A tryptophan on one helix of the target, an antitoxin SocA-like Panacea domain-containing protein from Campylobacterales, forms the center of the site studied here. The binder is a nanobody (VHH). Every structure and outcome described is a computational prediction, and none has been measured.

Target sequence: MKALDVAKYFLFLARSKEAGDTLSNLKIQKMLYYAQGYMLAIFEKPLFDDRIEAWTHGPVVKAVYEQFKKYGSNSISFDELEDFDTDCIANNKDAHELLVLIFDKYGSMGAWELREKTHEEYPWKSSHVASLGNEITQDTIATFFKEENKKEALRLKELQKNDMEINELWP

Starting nanobody: QVQLQESGGGLVQPGGSLRLSCAASGSLSENSIMGWYRQPPGKQREWVATIMTDGDKEYADSVKGRFAISRDNAKNTVYLQMNDLKPEDTAVYYCNAFDEDSESWGQGTQVTVSS

Predicted complex (target, then binder):
Amino acid sequence: MKALDVAKYFLFLARSKEAGDTLSNLKIQKMLYYAQGYMLAIFEKPLFDDRIEAWTHGPVVKAVYEQFKKYGSNSISFDELEDFDTDCIANNKDAHELLVLIFDKYGSMGAWELREKTHEEYPWKSSHVASLGNEITQDTIATFFKEENKKEALRLKELQKNDMEINELWP
Amino acid sequence: QVQLQESGGGLVQPGGSLRLSCAASGSLSENSIMGWYRQPPGKQREWVATIMTDGDKEYADSVKGRFAISRDNAKNTVYLQMNDLKPEDTAVYYCNAFDEDSESWGQGTQVTVSS
């Protein structure tokens, strides 16, 4: 699927919360990165094929950044959900359940907190080159999330496995 | 190039309070992101608090509820009010600013929490 659709799905989840949770461009970029990382660790396939690049403030998907840069550091408007079809993700039970777990864990964290976390992790550190955003490859992301977060990846996979076994290969 | 200067550090007893200031000299836009980091003795520098360009404030878990960051854009100054200080808060405190990808650090101010 496209990273922009995943980003809009996070906005959809935020709109559904009564507390009025809001997402900035900086925060949504970090959530995309962790979603891709856990998808690669748990299901051994990418959530999206869009490049993730190592920028000054952490991992970024350029196309998603360009879509939301008009908001600066402010919350992204839910008007971005106009005509967004949620079915491409909602009907993929693995993706949906993973994105809910990512939203609950990382959506509650601050944008700068997440930025600081990514700066201490090998994928960003090894790929960040001064003055240029370099790709953080899927292999680099997968290796890190499998090795550094094995207990968390196994915990998430156990939660998904029970639901997957019930639903098996839902369309 | 922006220079940052911290002040307000010192020796304080557990449970006490200090207020740190960080003044920017030079041109720092109101759209800059400013914050505080600290380096405890023998440890790596760690993030403490950040005030975002829209005024949103973020804190490390270890200081939530005890520390408060604030900013005076007219004076290009950021403050850190530190309450209920504990021995583990002992560190050199550094001011940090980002302005359009340009990062600046202060020289640090010592905070010591000891009986």
């Amino acid at each position: 699927m496209k990273a922009l659709d995943v980003a809009k799905y996070f906005l959809f989840l935020a709109r559904s919360k009564e507390a009025g949770d809001t997402l900035s461009n900086l925060k949504i970029q970090k959530m995309l990165y962790y979603a891709q990382g856990y998808m690669l660790a748990i299901f051994e396939k990418p959530l999206f094929d869009d490049r993730i690049e190592a920028w000054t403030h952490g991992p970024v998907v350029k196309a998603v950044y360009e879509q939301f840069k008009k908001y600066g550091s402010n919350s992204i408007s839910f008007d971005e959900l106009e005509d967004f079809d949620t079915d491409c993700i909602a009907n993929n039970k693995d993706a949906h359940e993973l994105l809910v777990l990512i939203f609950d864990k990382y959506g509650s964290m601050g944008a700068w907190e997440l930025r600081e976390k990514t700066h201490e992790e090998y994928p960003w550190k090894s790929s960040h080159v001064a003055s240029l955003g370099n790709e953080i490859t899927q292999d680099t992301i997968a290796t890190f999330f499998k090795e550094e977060n094995k207990k968390e990846a196994l915990r998430l996979k156990e939660l998904q496995k029970n639901d997957m076994e019930i639903n098996e290969l839902w369309p | 190039q922006v220079q940052l200067q911290e002040s307000g550090g010192g020796l304080v007893q557990p449970g006490g309070s200090l207020r740190l200031s960080c003044a920017a000299s030079g041109s720092l836009s109101e759209n800059s992101i400013m914050g505080w980091y600290r380096q405890p003795p023998g440890k790596q520098r760690e993030w403490v608090a950040t005030i975002m360009t829209d005024g949103d404030k973020e804190y490390a878990d270890s200081v939530k509820g005890r520390f408060a960051i604030s900013r005076d854009n007219a004076k290009n100054t950021v403050y850190l009010q530190m309450n209920d200080l504990k021995p583990e808060d002992t560190a050199v405190y550094y001011c940090n600013a980002f302005d359009e990808d340009s990062e600046s650090w202060g020289q640090g101010t010592q905070v010591t929490v000891s009986s």

Residues are numbered sequentially along each chain, not by an antibody scheme. In the starting model, the binder surrounds target Trp112 with Ile33 from CDR1, Tyr37 and Trp47 from the framework, Thr50, Met52 and Glu58 from CDR2, and Phe98 from CDR3. Each round mutates the best design so far, the incumbent, and is judged against it. All mutations are in the binder.

Round 1 changes Glu30 to Asp, shortening a CDR1 residue that has no stable contact with the target. The variant scores below the incumbent. Asp30 also stays clear of the target, but the hydrogen bond from binder Thr53 to target Ser73 disappears, so the cost may be indirect.

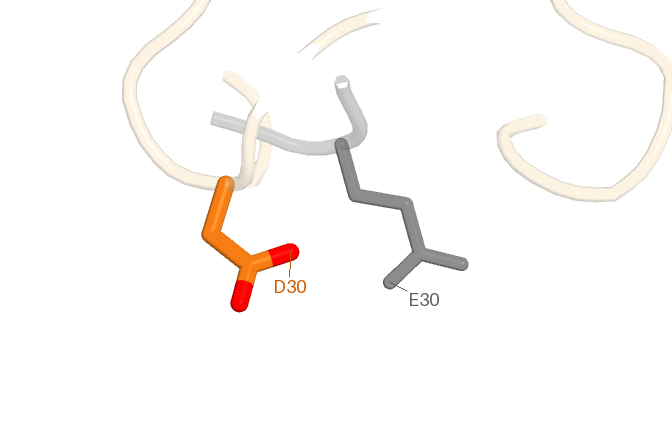
Glu30 to Asp, with the old side chain gray and the new one orange; target residues, blue in close-ups, are too distant to appear here. Here and below, any dashes link polar atoms that lie close in one sampled model; only those that persist from model to model count as bonds in the text.

Round 2 combines Met52 to Lys with Glu58 to Asp. Met52 rests against target Trp112, while Glu58 lies against Gly110 and Trp112 and hydrogen-bonds to the backbone of Ala111, Trp112 and Glu113. The calculation strongly disfavors the pair and yields no reliable complex. A charge beside the indole ring or a shortened reach to the backbone could each be responsible.

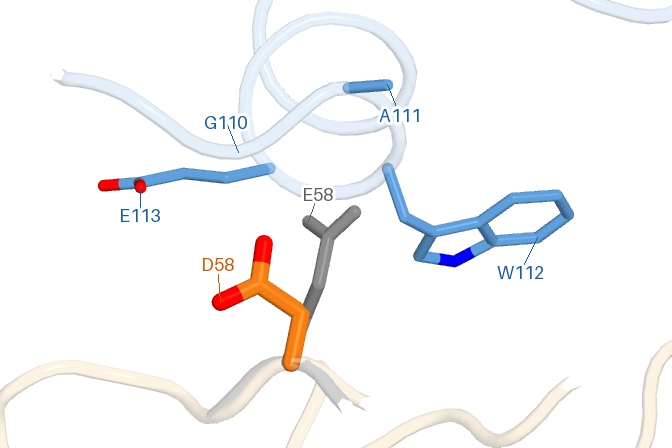
Glu58 to Asp, overlaid on the incumbent's pose beside target Gly110, Ala111, Trp112 and Glu113.

In round 3, Thr50 to Ala accompanies Asp101 to Ser. Thr50 both touches and hydrogen-bonds to target Trp112, whereas Asp101 in CDR3 has no regular partner on the target. This design is expected to be a much weaker binder, and its placement is uncertain. Losing the threonine hydroxyl is a plausible cause, but the two effects cannot be separated.

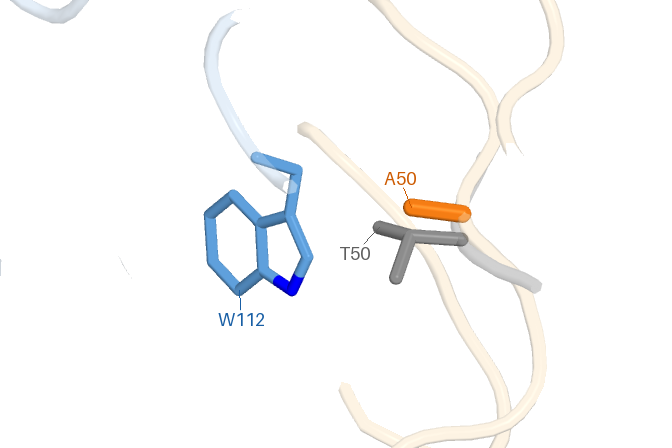
Thr50 to Ala, shown with target Trp112.

Round 4 changes Thr53 to His, replacing the CDR2 residue that hydrogen-bonds to target Ser73. The calculation disfavors it. His53 finds no lasting contact, and binder Met52 loses its packing against Trp112. A small hydroxyl side chain probably suits this spot better than a bulky ring.

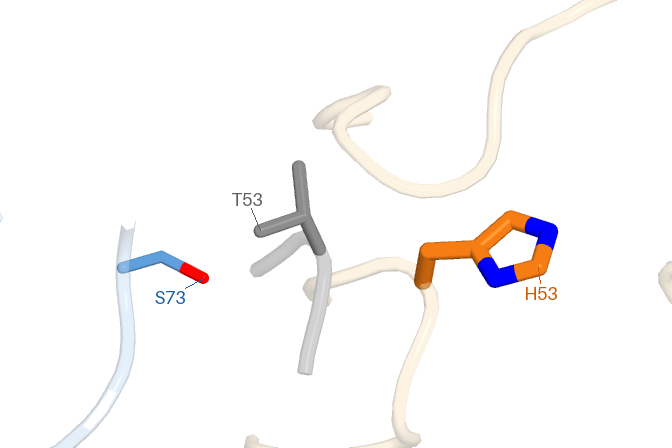
Thr53 to His, shown with target Ser73.

Round 5 pairs Thr53 to Ile with Phe98 to Tyr. Thr53 bonds to target Ser73, and Phe98 sits against target His57, Trp112 and Arg115. The result scores far below the incumbent. Ile53 only grazes Ser73, while Tyr98 keeps the packing with His57 and Trp112 and hydrogen-bonds to Arg115. That new bond apparently cannot offset the cost of one or both mutations.

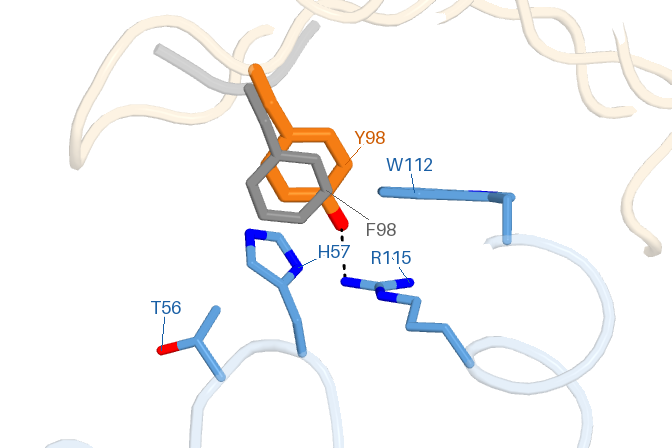
Phe98 to Tyr among target Thr56, His57, Trp112 and Arg115.

Glu58 to Ile and Asp101 to Leu make up round 6. Of these two acids, only Glu58 engages the target, at Gly110 through Glu113. Much weaker binding is expected, and no dependable pose emerges. An isoleucine side chain cannot hydrogen-bond to the target backbone, though the leucine may also contribute.

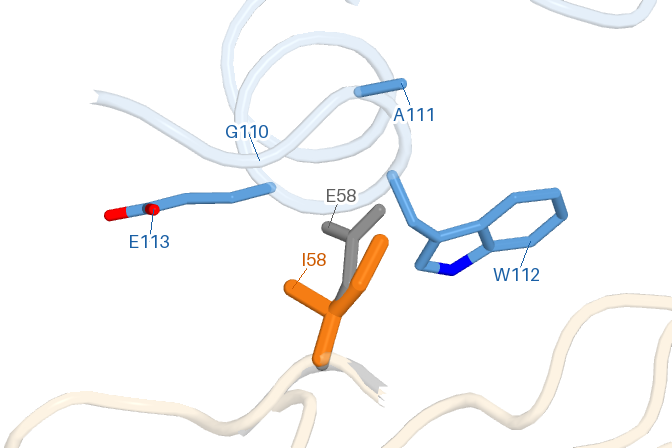
Glu58 to Ile, overlaid on the incumbent's pose beside target Gly110 through Glu113.

Round 7 tests Phe98 to Met, removing the ring that contacts target His57, Trp112 and Arg115. The mutation is heavily disfavored by the calculation, and the nanobody can no longer be placed with confidence. Methionine is hydrophobic but flexible, which suggests that the flat, rigid shape of phenylalanine matters.

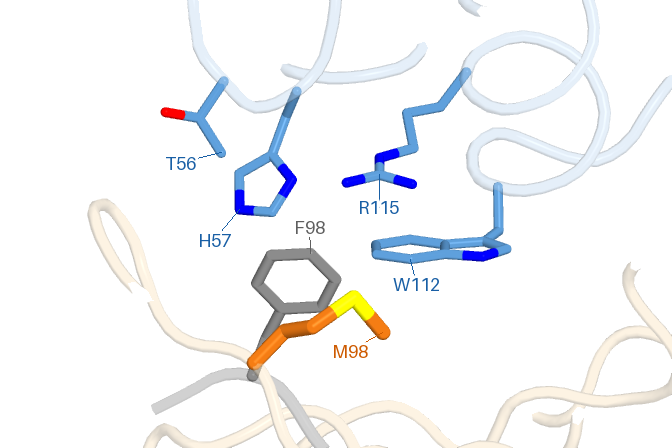
Phe98 to Met among target Thr56, His57, Trp112 and Arg115.

Round 8 introduces Thr53 to Asn and Glu58 to Asp, altering the hydrogen-bond partners of target Ser73 and of the backbone around Trp112, respectively. The variant scores far below the incumbent and has no well-defined binding mode. Both replacements remain polar, so polarity alone seems insufficient at one or both positions.

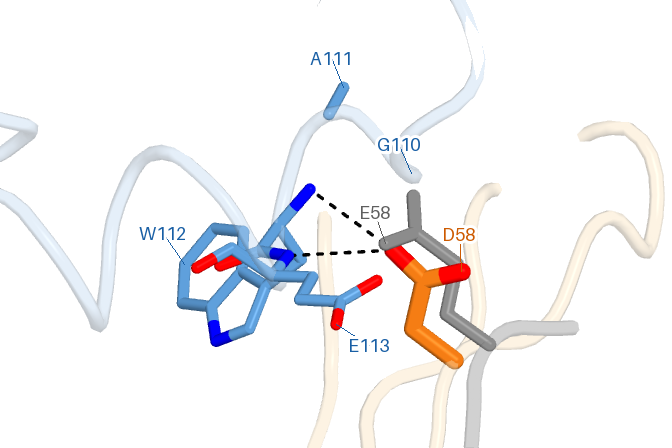
Glu58 to Asp, shown with target Gly110 through Glu113.

In round 9, Glu58 to Lys reverses the charge that faces the backbone of target Ala111, Trp112 and Glu113. The calculation strongly disfavors it and gives no trustworthy complex. These target residues begin a helix, where exposed backbone NH groups typically welcome a carboxylate. Lysine cannot accept their hydrogen bonds, which likely explains the result.

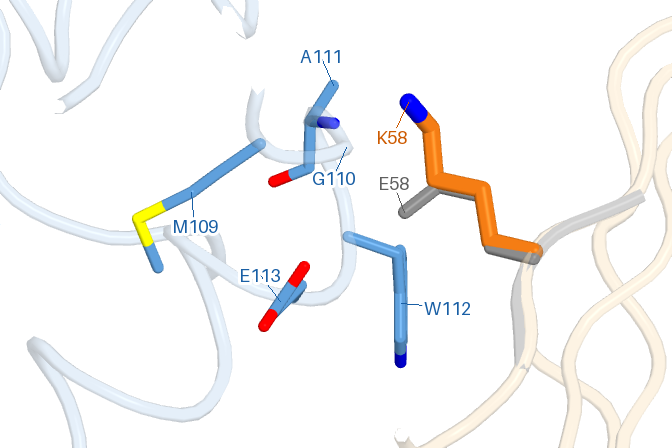
Glu58 to Lys, overlaid on the incumbent's pose beside target Met109 through Glu113.

Round 10 makes the single mutation Asp101 to Leu, at a position without a persistent target contact. The design is expected to be a much weaker binder, and its pose is unresolved. The contacts do not explain this, although an effect on CDR3 conformation is possible. The loss in round 6 therefore cannot be assigned to position 58 alone.

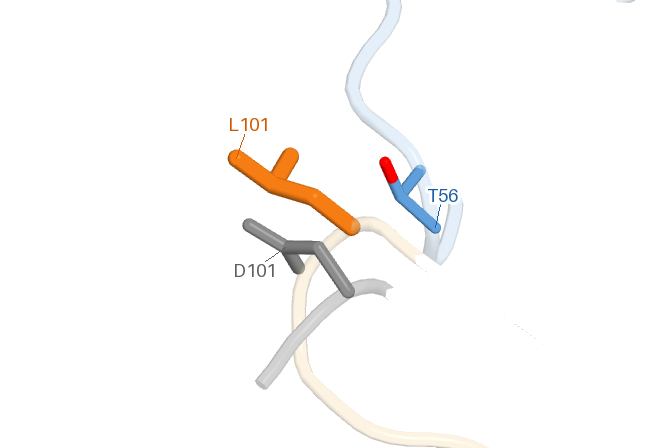
Asp101 to Leu, overlaid on the incumbent's pose near target Thr56.

Round 11 changes Glu58 to Met, exchanging the acid at the start of the target helix for a neutral side chain of similar length. It scores far below the incumbent, with no credible docking arrangement. Length and packing apparently cannot substitute for the carboxylate's hydrogen bonds.

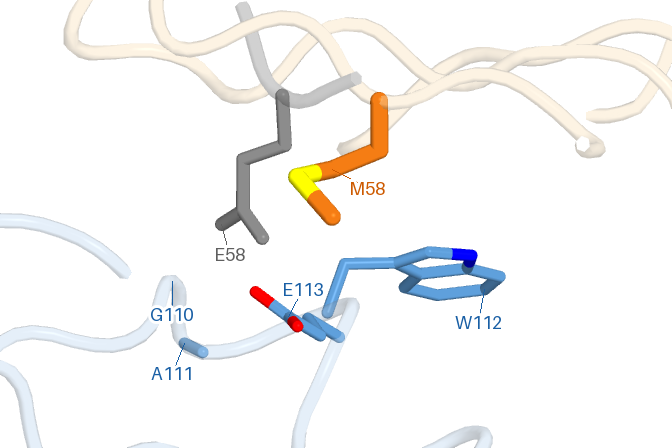
Glu58 to Met, shown with target Gly110 through Glu113.

Round 12 joins Thr50 to Val with Glu58 to Asp. Both original residues touch target Trp112 and hydrogen-bond to it. The combination is strongly disfavored by the calculation, leaving the complex undefined. Valine keeps the shape of threonine without its hydroxyl, and aspartate keeps the charge of glutamate without its reach; either loss could matter.

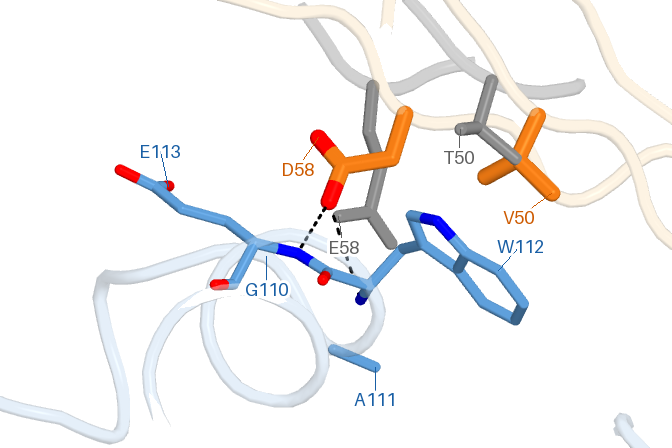
Glu58 to Asp and Thr50 to Val, shown with target Gly110 through Glu113.

Phe98 to Leu, in round 13, again replaces the ring lying against target His57, Trp112 and Arg115. A much weaker binder is expected, and the model offers no reliable contacts. Together with the methionine result, this suggests that an aliphatic side chain cannot reproduce the fit of an aromatic face against these planar groups.

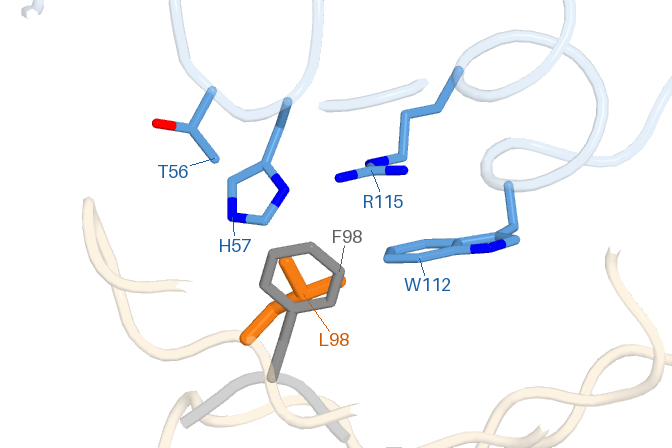
Phe98 to Leu among target Thr56, His57, Trp112 and Arg115.

Round 14 changes Thr53 to Leu at the hydrogen bond to target Ser73. The variant scores below the incumbent. Leu53 makes only marginal contact with the serine, so, as with histidine, added bulk seems a poor trade for the polar interaction.

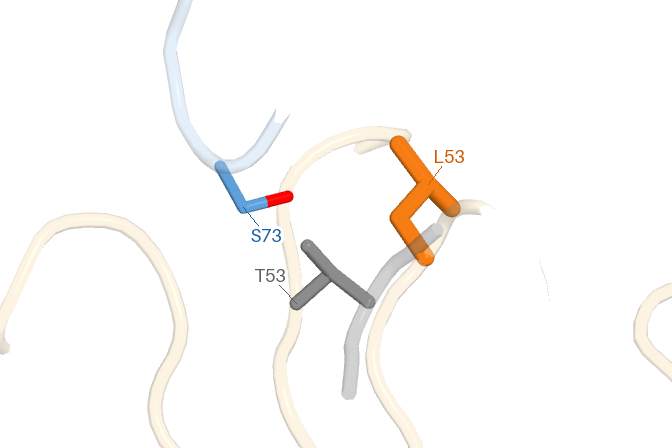
Thr53 to Leu, shown with target Ser73.

Round 15 combines Ile33 to Met with Phe98 to Asn. Both original residues lean on target Trp112, and Phe98 also meets His57 and Arg115. The calculation disfavors the pair by a wide margin and settles on no clear pose. Loss of the aromatic ring would fit the earlier rounds, but the share due to Met33 is unknown.

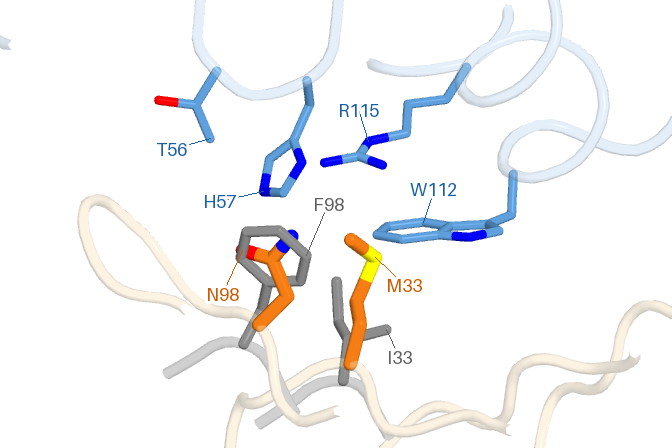
Phe98 to Asn and Ile33 to Met, overlaid on the incumbent's pose with target Thr56, His57, Trp112 and Arg115.

Round 16 pairs Asp54 to Glu with Ser102 to Val. Asp54 in CDR2 only brushes target Ser73 and Asn74, and Ser102 in CDR3 has no stable target contact. The variant scores above the incumbent and replaces it, so both mutations carry forward. Neither new residue engages the target steadily. Elsewhere, binder Asp101 gains a hydrogen bond to target His57, while Thr53 loses its bond to Ser73, which is thus not indispensable. A shift in the loops may underlie the gain, but neither mutation can be credited alone.

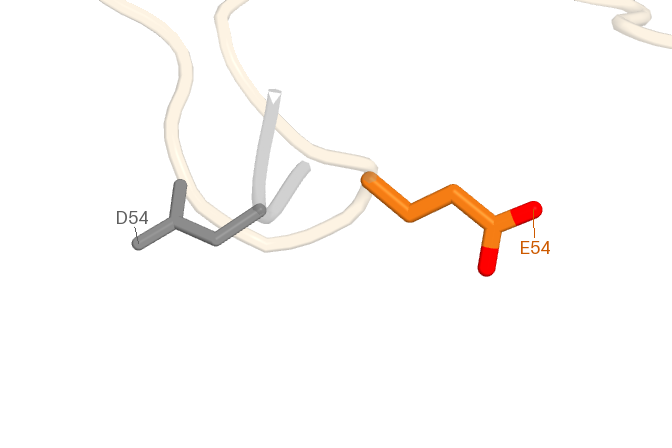
Asp54 to Glu, with the previous binder overlaid on the new pose and no target residue near enough to draw.

Round 17 changes the newly installed Glu54 to Asn, replacing an acid that has no lasting contact with the target. The calculation favors this design, which becomes the incumbent. Asn54 lies against target Ser73, forms hydrogen bonds with it involving the backbone of each residue, and also bonds to Asn74. The bond from binder Thr53 to Ser73 returns. A short, neutral amide that can both donate and accept hydrogen bonds probably fits this polar loop better than either acid.

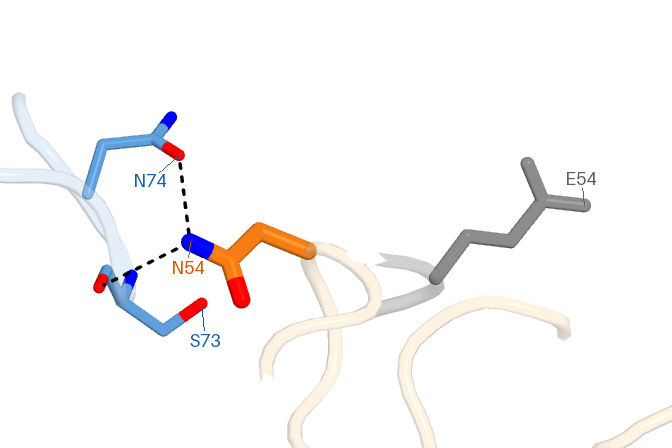
Glu54 to Asn beside target Ser73 and Asn74, with the previous binder overlaid on the new pose.

In round 18, Ile33 to Val accompanies Phe98 to Tyr. In the incumbent, Ile33 touches target Trp112, and Phe98 contacts Thr56, His57, Trp112 and Arg115. The variant is expected to be a much weaker binder. Val33 still reaches Trp112, and Tyr98 gains a hydrogen bond to Arg115 but no longer meets Thr56. In CDR2, Met52 comes away from Trp112, and both the Thr53 bond and the Asn54 backbone bond to Ser73 are lost. The added hydroxyl may displace the binder, although tyrosine is never tested alone.

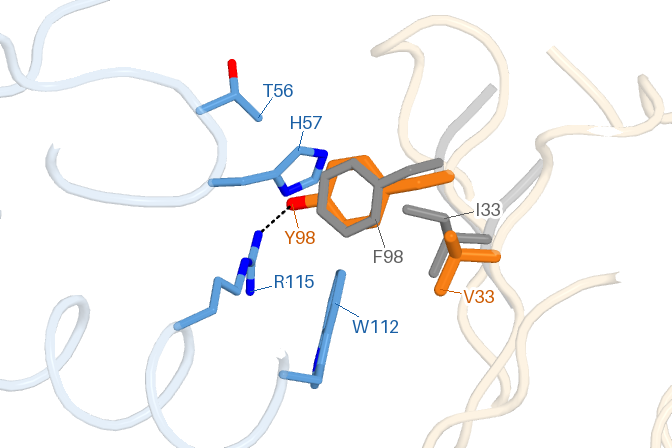
Phe98 to Tyr and Ile33 to Val among target Thr56, His57, Trp112 and Arg115.

The best design overall comes from round 17. It differs from the start by Asp54 to Asn and Ser102 to Val, scores far above the starting nanobody, and has a confidently predicted interface.

Final nanobody: QVQLQESGGGLVQPGGSLRLSCAASGSLSENSIMGWYRQPPGKQREWVATIMTNGDKEYADSVKGRFAISRDNAKNTVYLQMNDLKPEDTAVYYCNAFDEDVESWGQGTQVTVSS

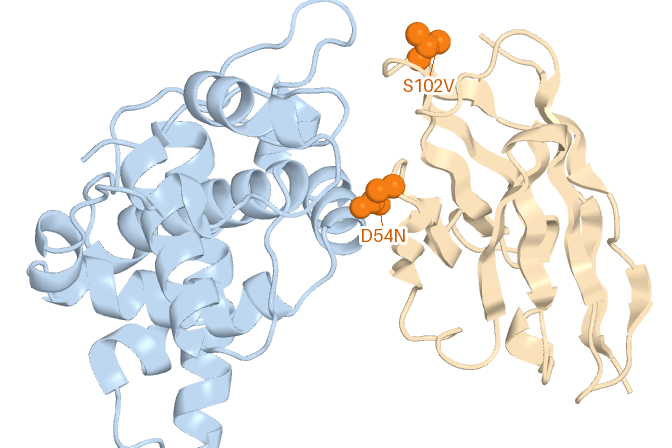
The whole final complex, with the target pale blue, the binder pale orange, and the side chains of Asn54 and Val102 as orange spheres.

The predictions favor a binder that encloses target Trp112 and satisfies the backbone at the start of its helix. The clearest preferences are for glutamate at binder position 58, whose carboxylate reaches that backbone, and phenylalanine at 98, whose ring meets target Thr56, His57, Trp112 and Arg115. Binder Ile33, Thr50 and Met52 line the rest of the enclosure, though none is varied alone. Framework Tyr37 and Trp47 contact both Trp112 and Glu116 of the target and remain untested, as does binder Asp61, which lies near the like charge of target Glu113.

At the edges of the site, the predictions favor small polar side chains: Thr53 and Asn54 against the target loop bearing Ser73 and Asn74, and Asp101, which bonds to target His57 in the improved designs carrying Val102. They disfavor lysine or methionine at 58, aliphatic residues at 98, bulkier residues at 53 and leucine at 101. Even the conservative Glu58 to Asp and Phe98 to Tyr, like removal of the Thr50 hydroxyl, appear only in strongly disfavored pairs and warrant caution.